The target was the bleomycin resistance protein.

Target sequence: MSTHRNLTDQTIPILPSRSIAQTLAFYRRLGFEGDAHPHDAGYAIVRRGDVELHFFAHPDLDPAACYAGCYLRVGDVDGIYAAMQVAALPQRGIPRIDPVRDKPWGMREFAIVDESGNLLRIGQVTADD

Starting binder sequence: RKYTAEELVEIVLKEEPFKEELKDYEVVSYEVKGNVVTLHLDDGAKLIAYIRDGKIINYNLRG

A model of the two together, with the target as the first chain:
């Protein structure tokens, strides 16, 4: 019997990191699992459910000038927001967590700014008829 | 219809997220390029808002 796996195409953000070790610790506080690449300590891979993020070392990055980021479309934005509150991130500055709210573009959404200044927007489509 | 830079800034200041989510931020300066309004806020924060037809269609809070 031939078994075929149907793989869903994915996009995986590759984001800068001022410190691979610190970035791994930060994302583990947010419920991600992961490690540095076994053949490149300057590259990290983290996963949380179906979300996968990669990081490359950029130690000279100024977090206040970082413009990298991604949008994570999720099935349960309120559940993820509640789980990430455990990290007790500040509500201002770098790093931080912004409050979850309905946005005028049809998403219920919050944001994370990580220690390197990456902006992660995390949102769920609101059902508006 | 075209909006002036002052009209675009006023939209950003009177609507979310600035109106309630960011009401405690102080605006240090602003700039407008086309339909994009950037508010430079205290503590180095920066709100970048994208406007179409008089409505905020997207924004990012950096810093």

The structures and effects described here were all predicted by computation, and none was tested in an experiment.

## Mutant 1: E21D/N58D

E21D/N58D was predicted to be beneficial relative to the starting binder. In helix 2, the shorter D21 kept a salt bridge to target R101 but lost its packing there and its bridge to target K103. In strand 4, D58 turned a hydrogen bond with target R121 into a salt bridge, while binder N60 and R62 lost hydrogen bonds to target R121 and G117, respectively. Neither substitution could be credited alone, and both entered the baseline, the best design so far.

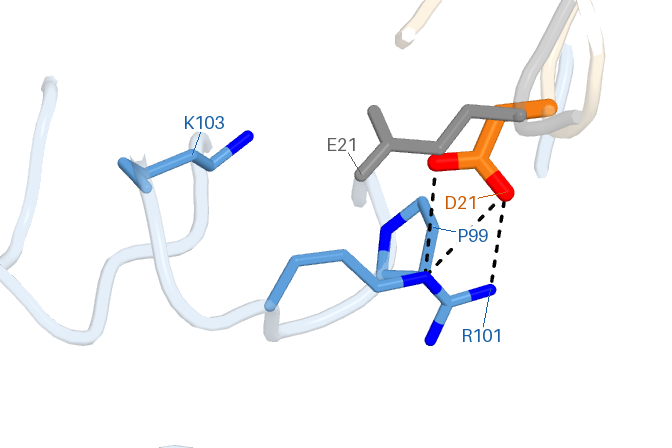
E21D near target P99, R101 and K103, with the old side chain in gray, the new one in orange and target residues in blue. In every panel, a dashed line is a polar contact in that particular model; the discussion ignores those that don't recur across predictions.

## Mutant 2: G63D

With G63D, predicted affinity was lower than the baseline's. The backbone of the terminal glycine had hydrogen-bonded to target R96. The mutant could not be placed reliably on the target, so the cause remained unclear.

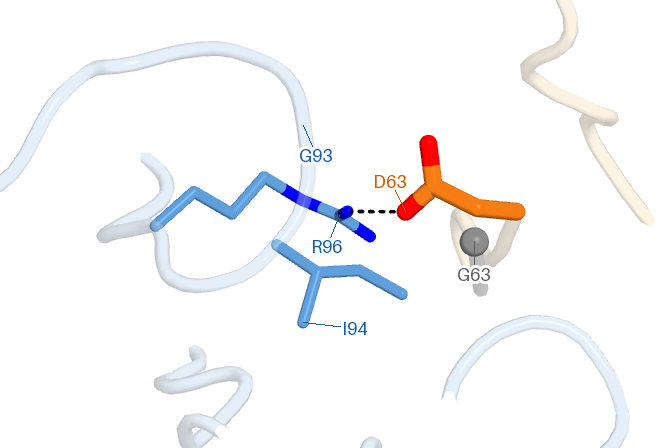
G63D beside target G93, I94 and R96.

## Mutant 3: Y59L

Y59L, in strand 4, was predicted to be neutral and was not retained. Leucine still lay against target W105 but gave up the tyrosine's hydrogen bond and packing with target K103. Nonpolar contact with W105 may have sufficed, or a new hydrogen bond from binder Y25 to target R92 may have compensated.

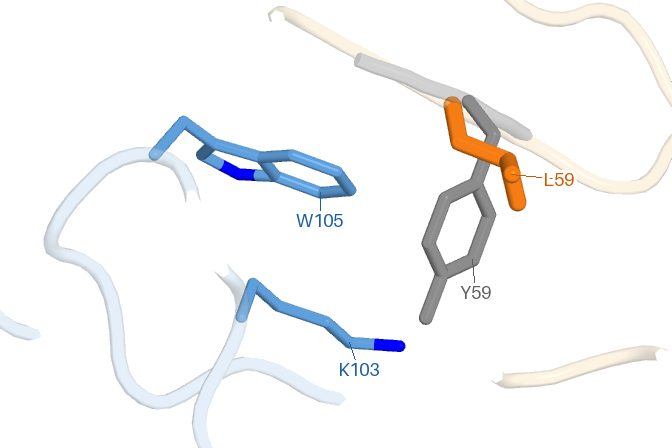
Y59L with target K103 and W105.

## Mutant 4: R62S

R62S gave much lower predicted affinity. From strand 4, the arginine had hydrogen-bonded to the backbone of target C66, Y67 and A68 and rested against Y67 and L119. No dependable binding mode emerged for the mutant; serine was presumably too short to reach this loop.

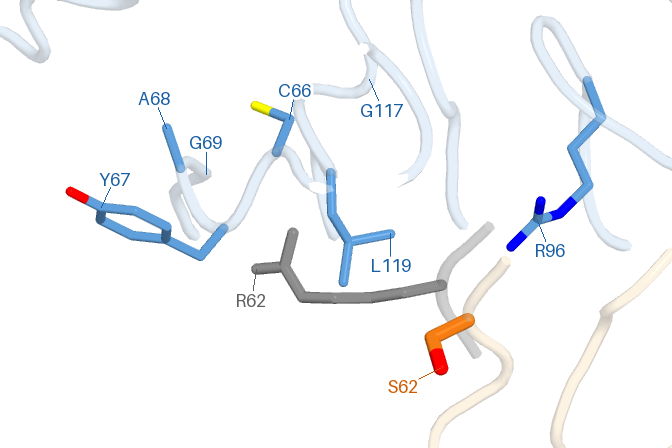
R62S near target C66, Y67, A68 and L119.

## Mutant 5: Y59W/R62Y

The pair Y59W/R62Y was predicted to be deleterious. Both rings preserved the earlier packing, and W59 gained a backbone hydrogen bond to target R121. However, the hydrogen bonds from position 59 to target K103 and from position 62 to the target's C66–A68 loop disappeared. Since Y59L had tolerated the first loss, the second was the likelier cause.

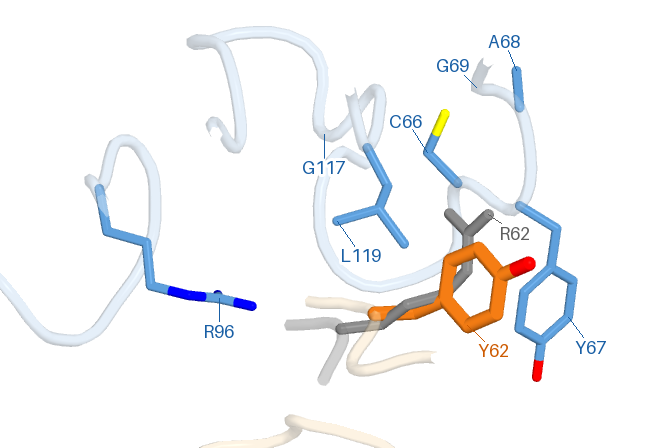
R62Y alongside target C66, Y67, A68 and L119.

## Mutant 6: D42Y

D42Y lowered predicted affinity. Binder loop residues D42 and D43 had both formed salt bridges with target R92. The uncharged tyrosine only grazed that arginine, and the D43 bridge vanished too, suggesting that a bulky ring was a poor replacement for charge pairing.

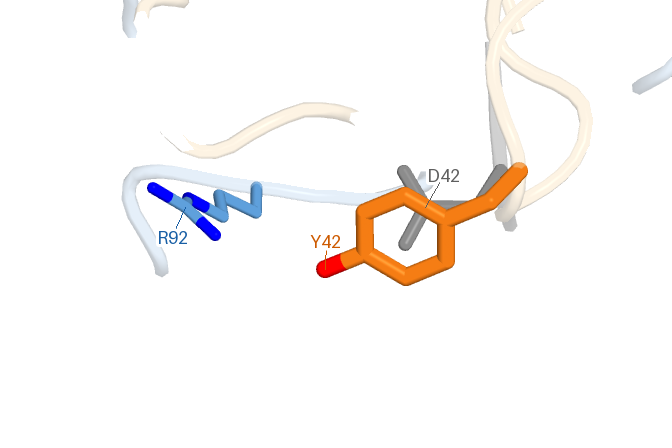
D42Y next to target R92.

## Mutant 7: N60F/L61K

For N60F/L61K, in strand 4, predicted affinity was higher. F60 spread the packing from target L119 to R121, whose long side chain offers a surface for an aromatic ring. K61 kept the backbone hydrogen bond to target R96 and added a salt bridge to target D98, although its charge lay close to that of R96. Either gain could have been responsible, and both substitutions joined the baseline.

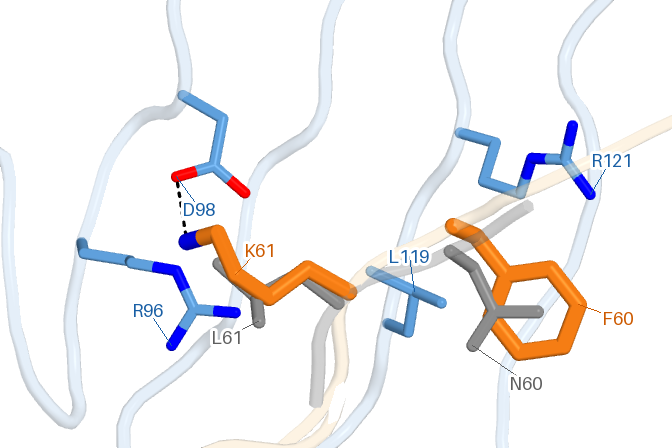
N60F/L61K with target R96, D98, L119 and R121.

## Mutant 8: D58F/K61M

D58F/K61M was predicted to be strongly deleterious. Nonpolar side chains replaced the salt-bridge partners of target R121 and D98. The resulting complex was too uncertain to interpret, and the two effects could not be separated.

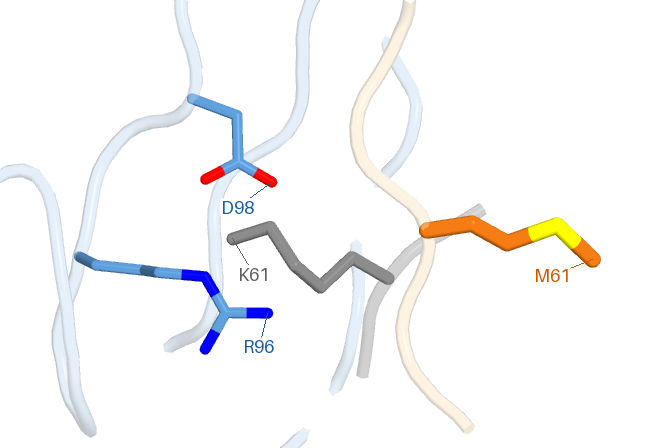
K61M beside target R96 and D98.

## Mutant 9: D43E/D58N

D43E/D58N left predicted affinity essentially unchanged, and the baseline stood. E43 preserved the salt bridge to target R92, while N58 returned to a hydrogen bond with target R121. A charge at position 58 thus appeared dispensable, although a new bridge from binder E20 to target R101 may have masked a cost.

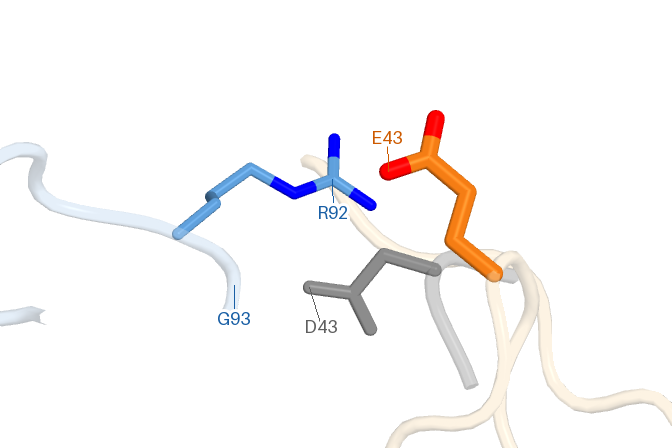
D43E near target R92 and G93.

## Mutant 10: D43Y/R62F

With D43Y/R62F, predicted affinity was far lower. Y43 hydrogen-bonded to target R92, but neither it nor binder D42 formed a salt bridge there. F62 still contacted target Y67 and L119, yet its ring had no donor for the target's backbone carbonyls. Packing apparently could not make up for the combined polar losses.

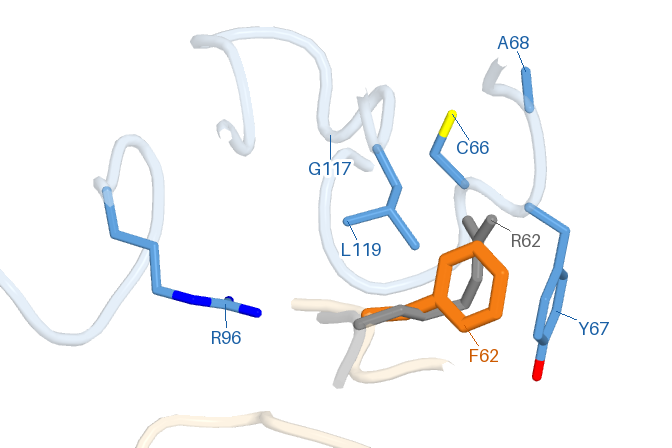
R62F with target C66, Y67, A68 and L119.

## Mutant 11: D58I/R62F

D58I/R62F was also predicted to be strongly deleterious. It removed the acid that paired with target R121 and the arginine that held the target's C66–A68 loop. Those losses were a plausible cause, but the mutant had no reliable placement from which to read new contacts.

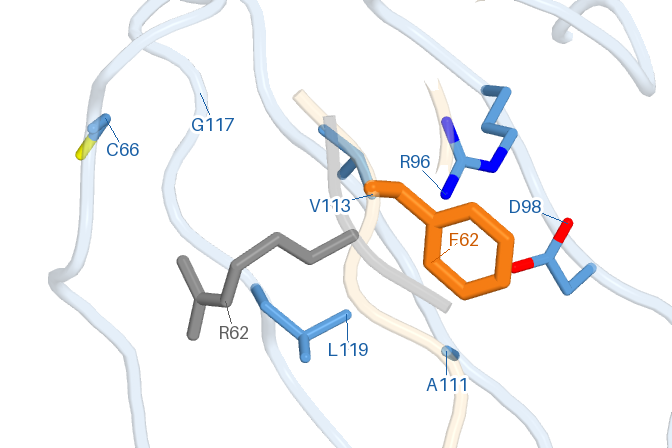
R62F, superimposed on the baseline's pose, near target C66, R96, G117 and L119.

## Mutant 12: D42W/K61H

Together, D42W/K61H lowered predicted affinity sharply. W42 found no stable partner, and binder D43 also let go of target R92. H61 hydrogen-bonded to target R96 and packed against it, but lacked the lysine's bridge to target D98. The added contacts seemingly did not offset the missing charge pairs.

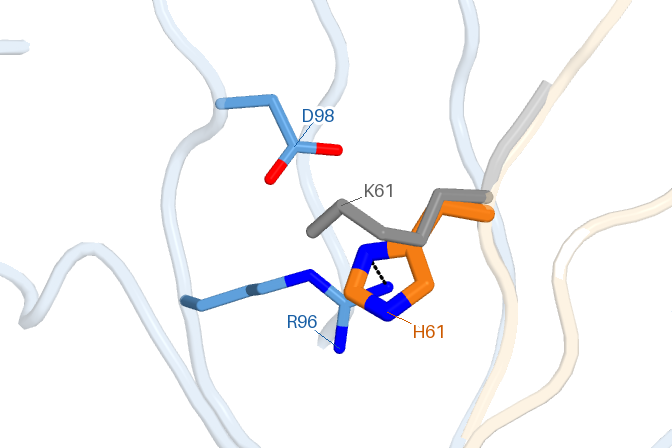
K61H alongside target R96 and D98.

## Mutant 13: D43A/F60I

The combination D43A/F60I was predicted to be deleterious. Alanine could not form a salt bridge with target R92, and isoleucine scarcely reached target L119 and R121, which the phenylalanine had covered. Binder D21 also lost its bridge to target K103. Either smaller side chain could have contributed.

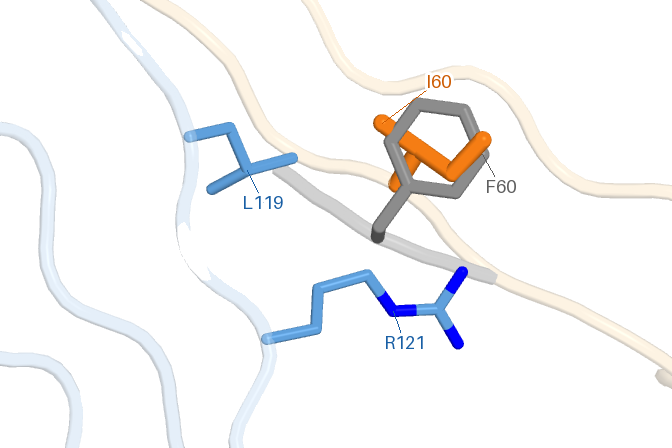
F60I next to target L119 and R121.

## Mutant 14: D58F

D58F alone was predicted to be strongly deleterious. It removed the salt-bridge partner of target R121 and left the binding mode unresolved. Because asparagine had been tolerated, this position seemed to need a small polar side chain. D58F could therefore have accounted for the result of mutant 8 without any contribution from K61M.

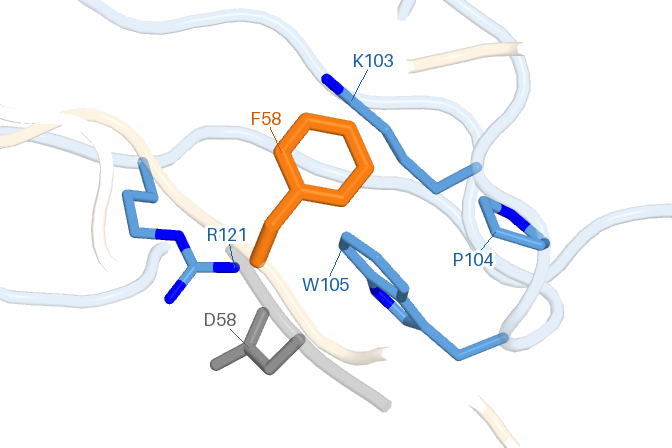
D58F, superimposed on the baseline's pose, with target K103, P104, W105 and R121.

## Mutant 15: P17S

P17S, in helix 2, gave much higher predicted affinity and was carried into the baseline. Proline had only brushed target D102 and P104, whereas serine settled against target R101, as did binder E20 and D21. Binder E15 replaced F18 against target P104. Removing the rigid proline may have let the helix seat more closely, and the gain came even though binder D43 lost its bridge to target R92.

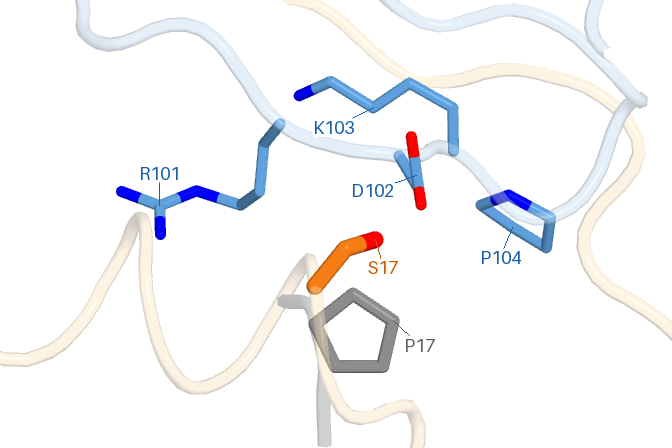
P17S near target R101, D102, K103 and P104.

## Mutant 16: D21E/I57V

D21E/I57V was predicted to be strongly deleterious. The longer E21 kept the bridges to target R101 and K103, but stopped packing against R101 and approached the like-charged target D98. In strand 4, valine made only marginal contact with target W105, as isoleucine had. Repulsion at position 21 was a possible cause, though an effect of I57V could not be excluded.

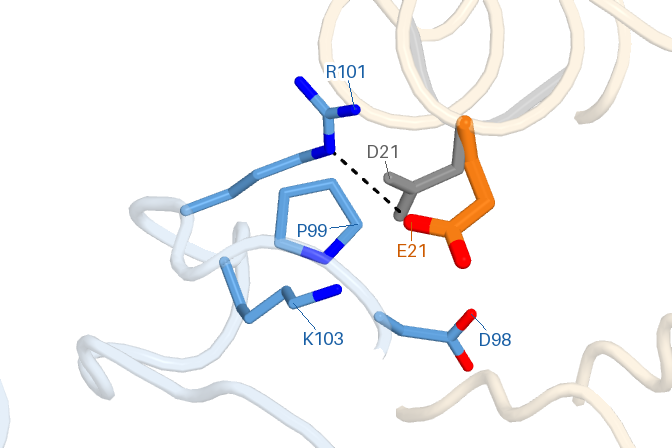
D21E with target D98, P99, R101 and K103.

## Mutant 17: D42Y/R62I

For D42Y/R62I, predicted affinity was much lower. Y42 forfeited the bridge to target R92, although binder D43 regained one. I62 touched target Y67 but lost L119 and the hydrogen bonds to the target's loop backbone, and helix 2 shed contacts with target R101 and K103. Both substitutions probably contributed, given the earlier results at these positions.

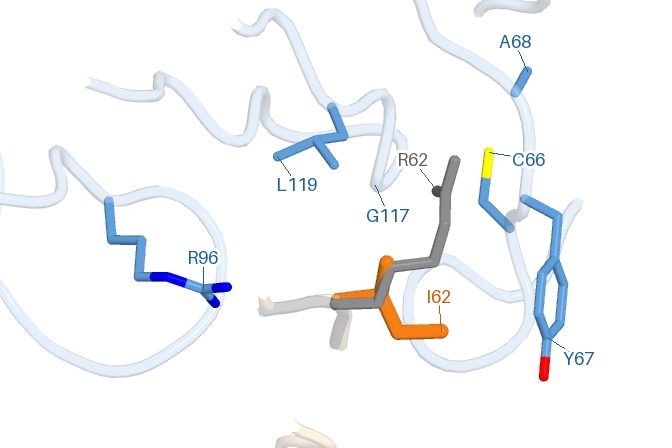
R62I beside target C66, Y67, A68 and L119.

## What the predictions favored

The best design carried P17S/E21D/N58D/N60F/L61K. Its interface was modelled with confidence, and its predicted affinity was much higher than that of the starting binder.

Final binder sequence: RKYTAEELVEIVLKEESFKEDLKDYEVVSYEVKGNVVTLHLDDGAKLIAYIRDGKIIDYFKRG

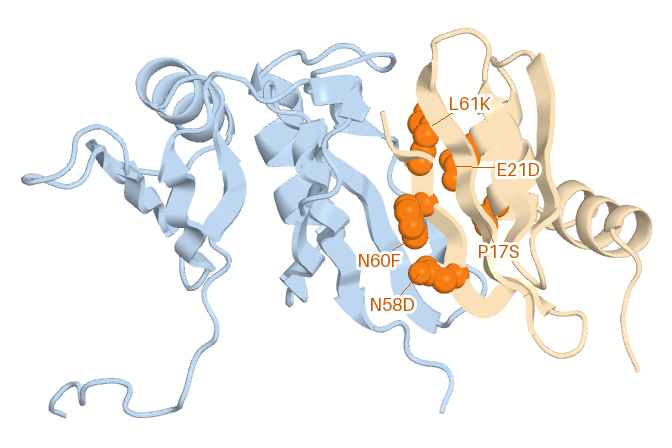
The final complex, with the target in pale blue, the binder in pale orange and the side chains that differ from the start as orange spheres.

The predictions favored a binder that met the target's basic residues with acids and laid strand 4 along its surface. In that strand, they favored arginine at 62 to bond with the target's C66–A68 backbone, and a small polar residue at 58 to meet target R121. Binder F60 and K61 were favored as a pair, supplying a ring for target L119 and R121 and a positive charge for target D98. Position 59 accepted tyrosine or leucine against target W105.

Elsewhere, the preferred binder had aspartate at 42 for target R92, while the bridge from position 43 appeared less important. Near target R101, serine was strongly favored over proline at 17, and aspartate seemed preferable to glutamate at 21, although that exchange was never made alone. The changes to avoid, according to the predictions, were replacement of binder R62, bulky hydrophobic or aromatic side chains at 42 or 58, and aspartate in place of the terminal glycine.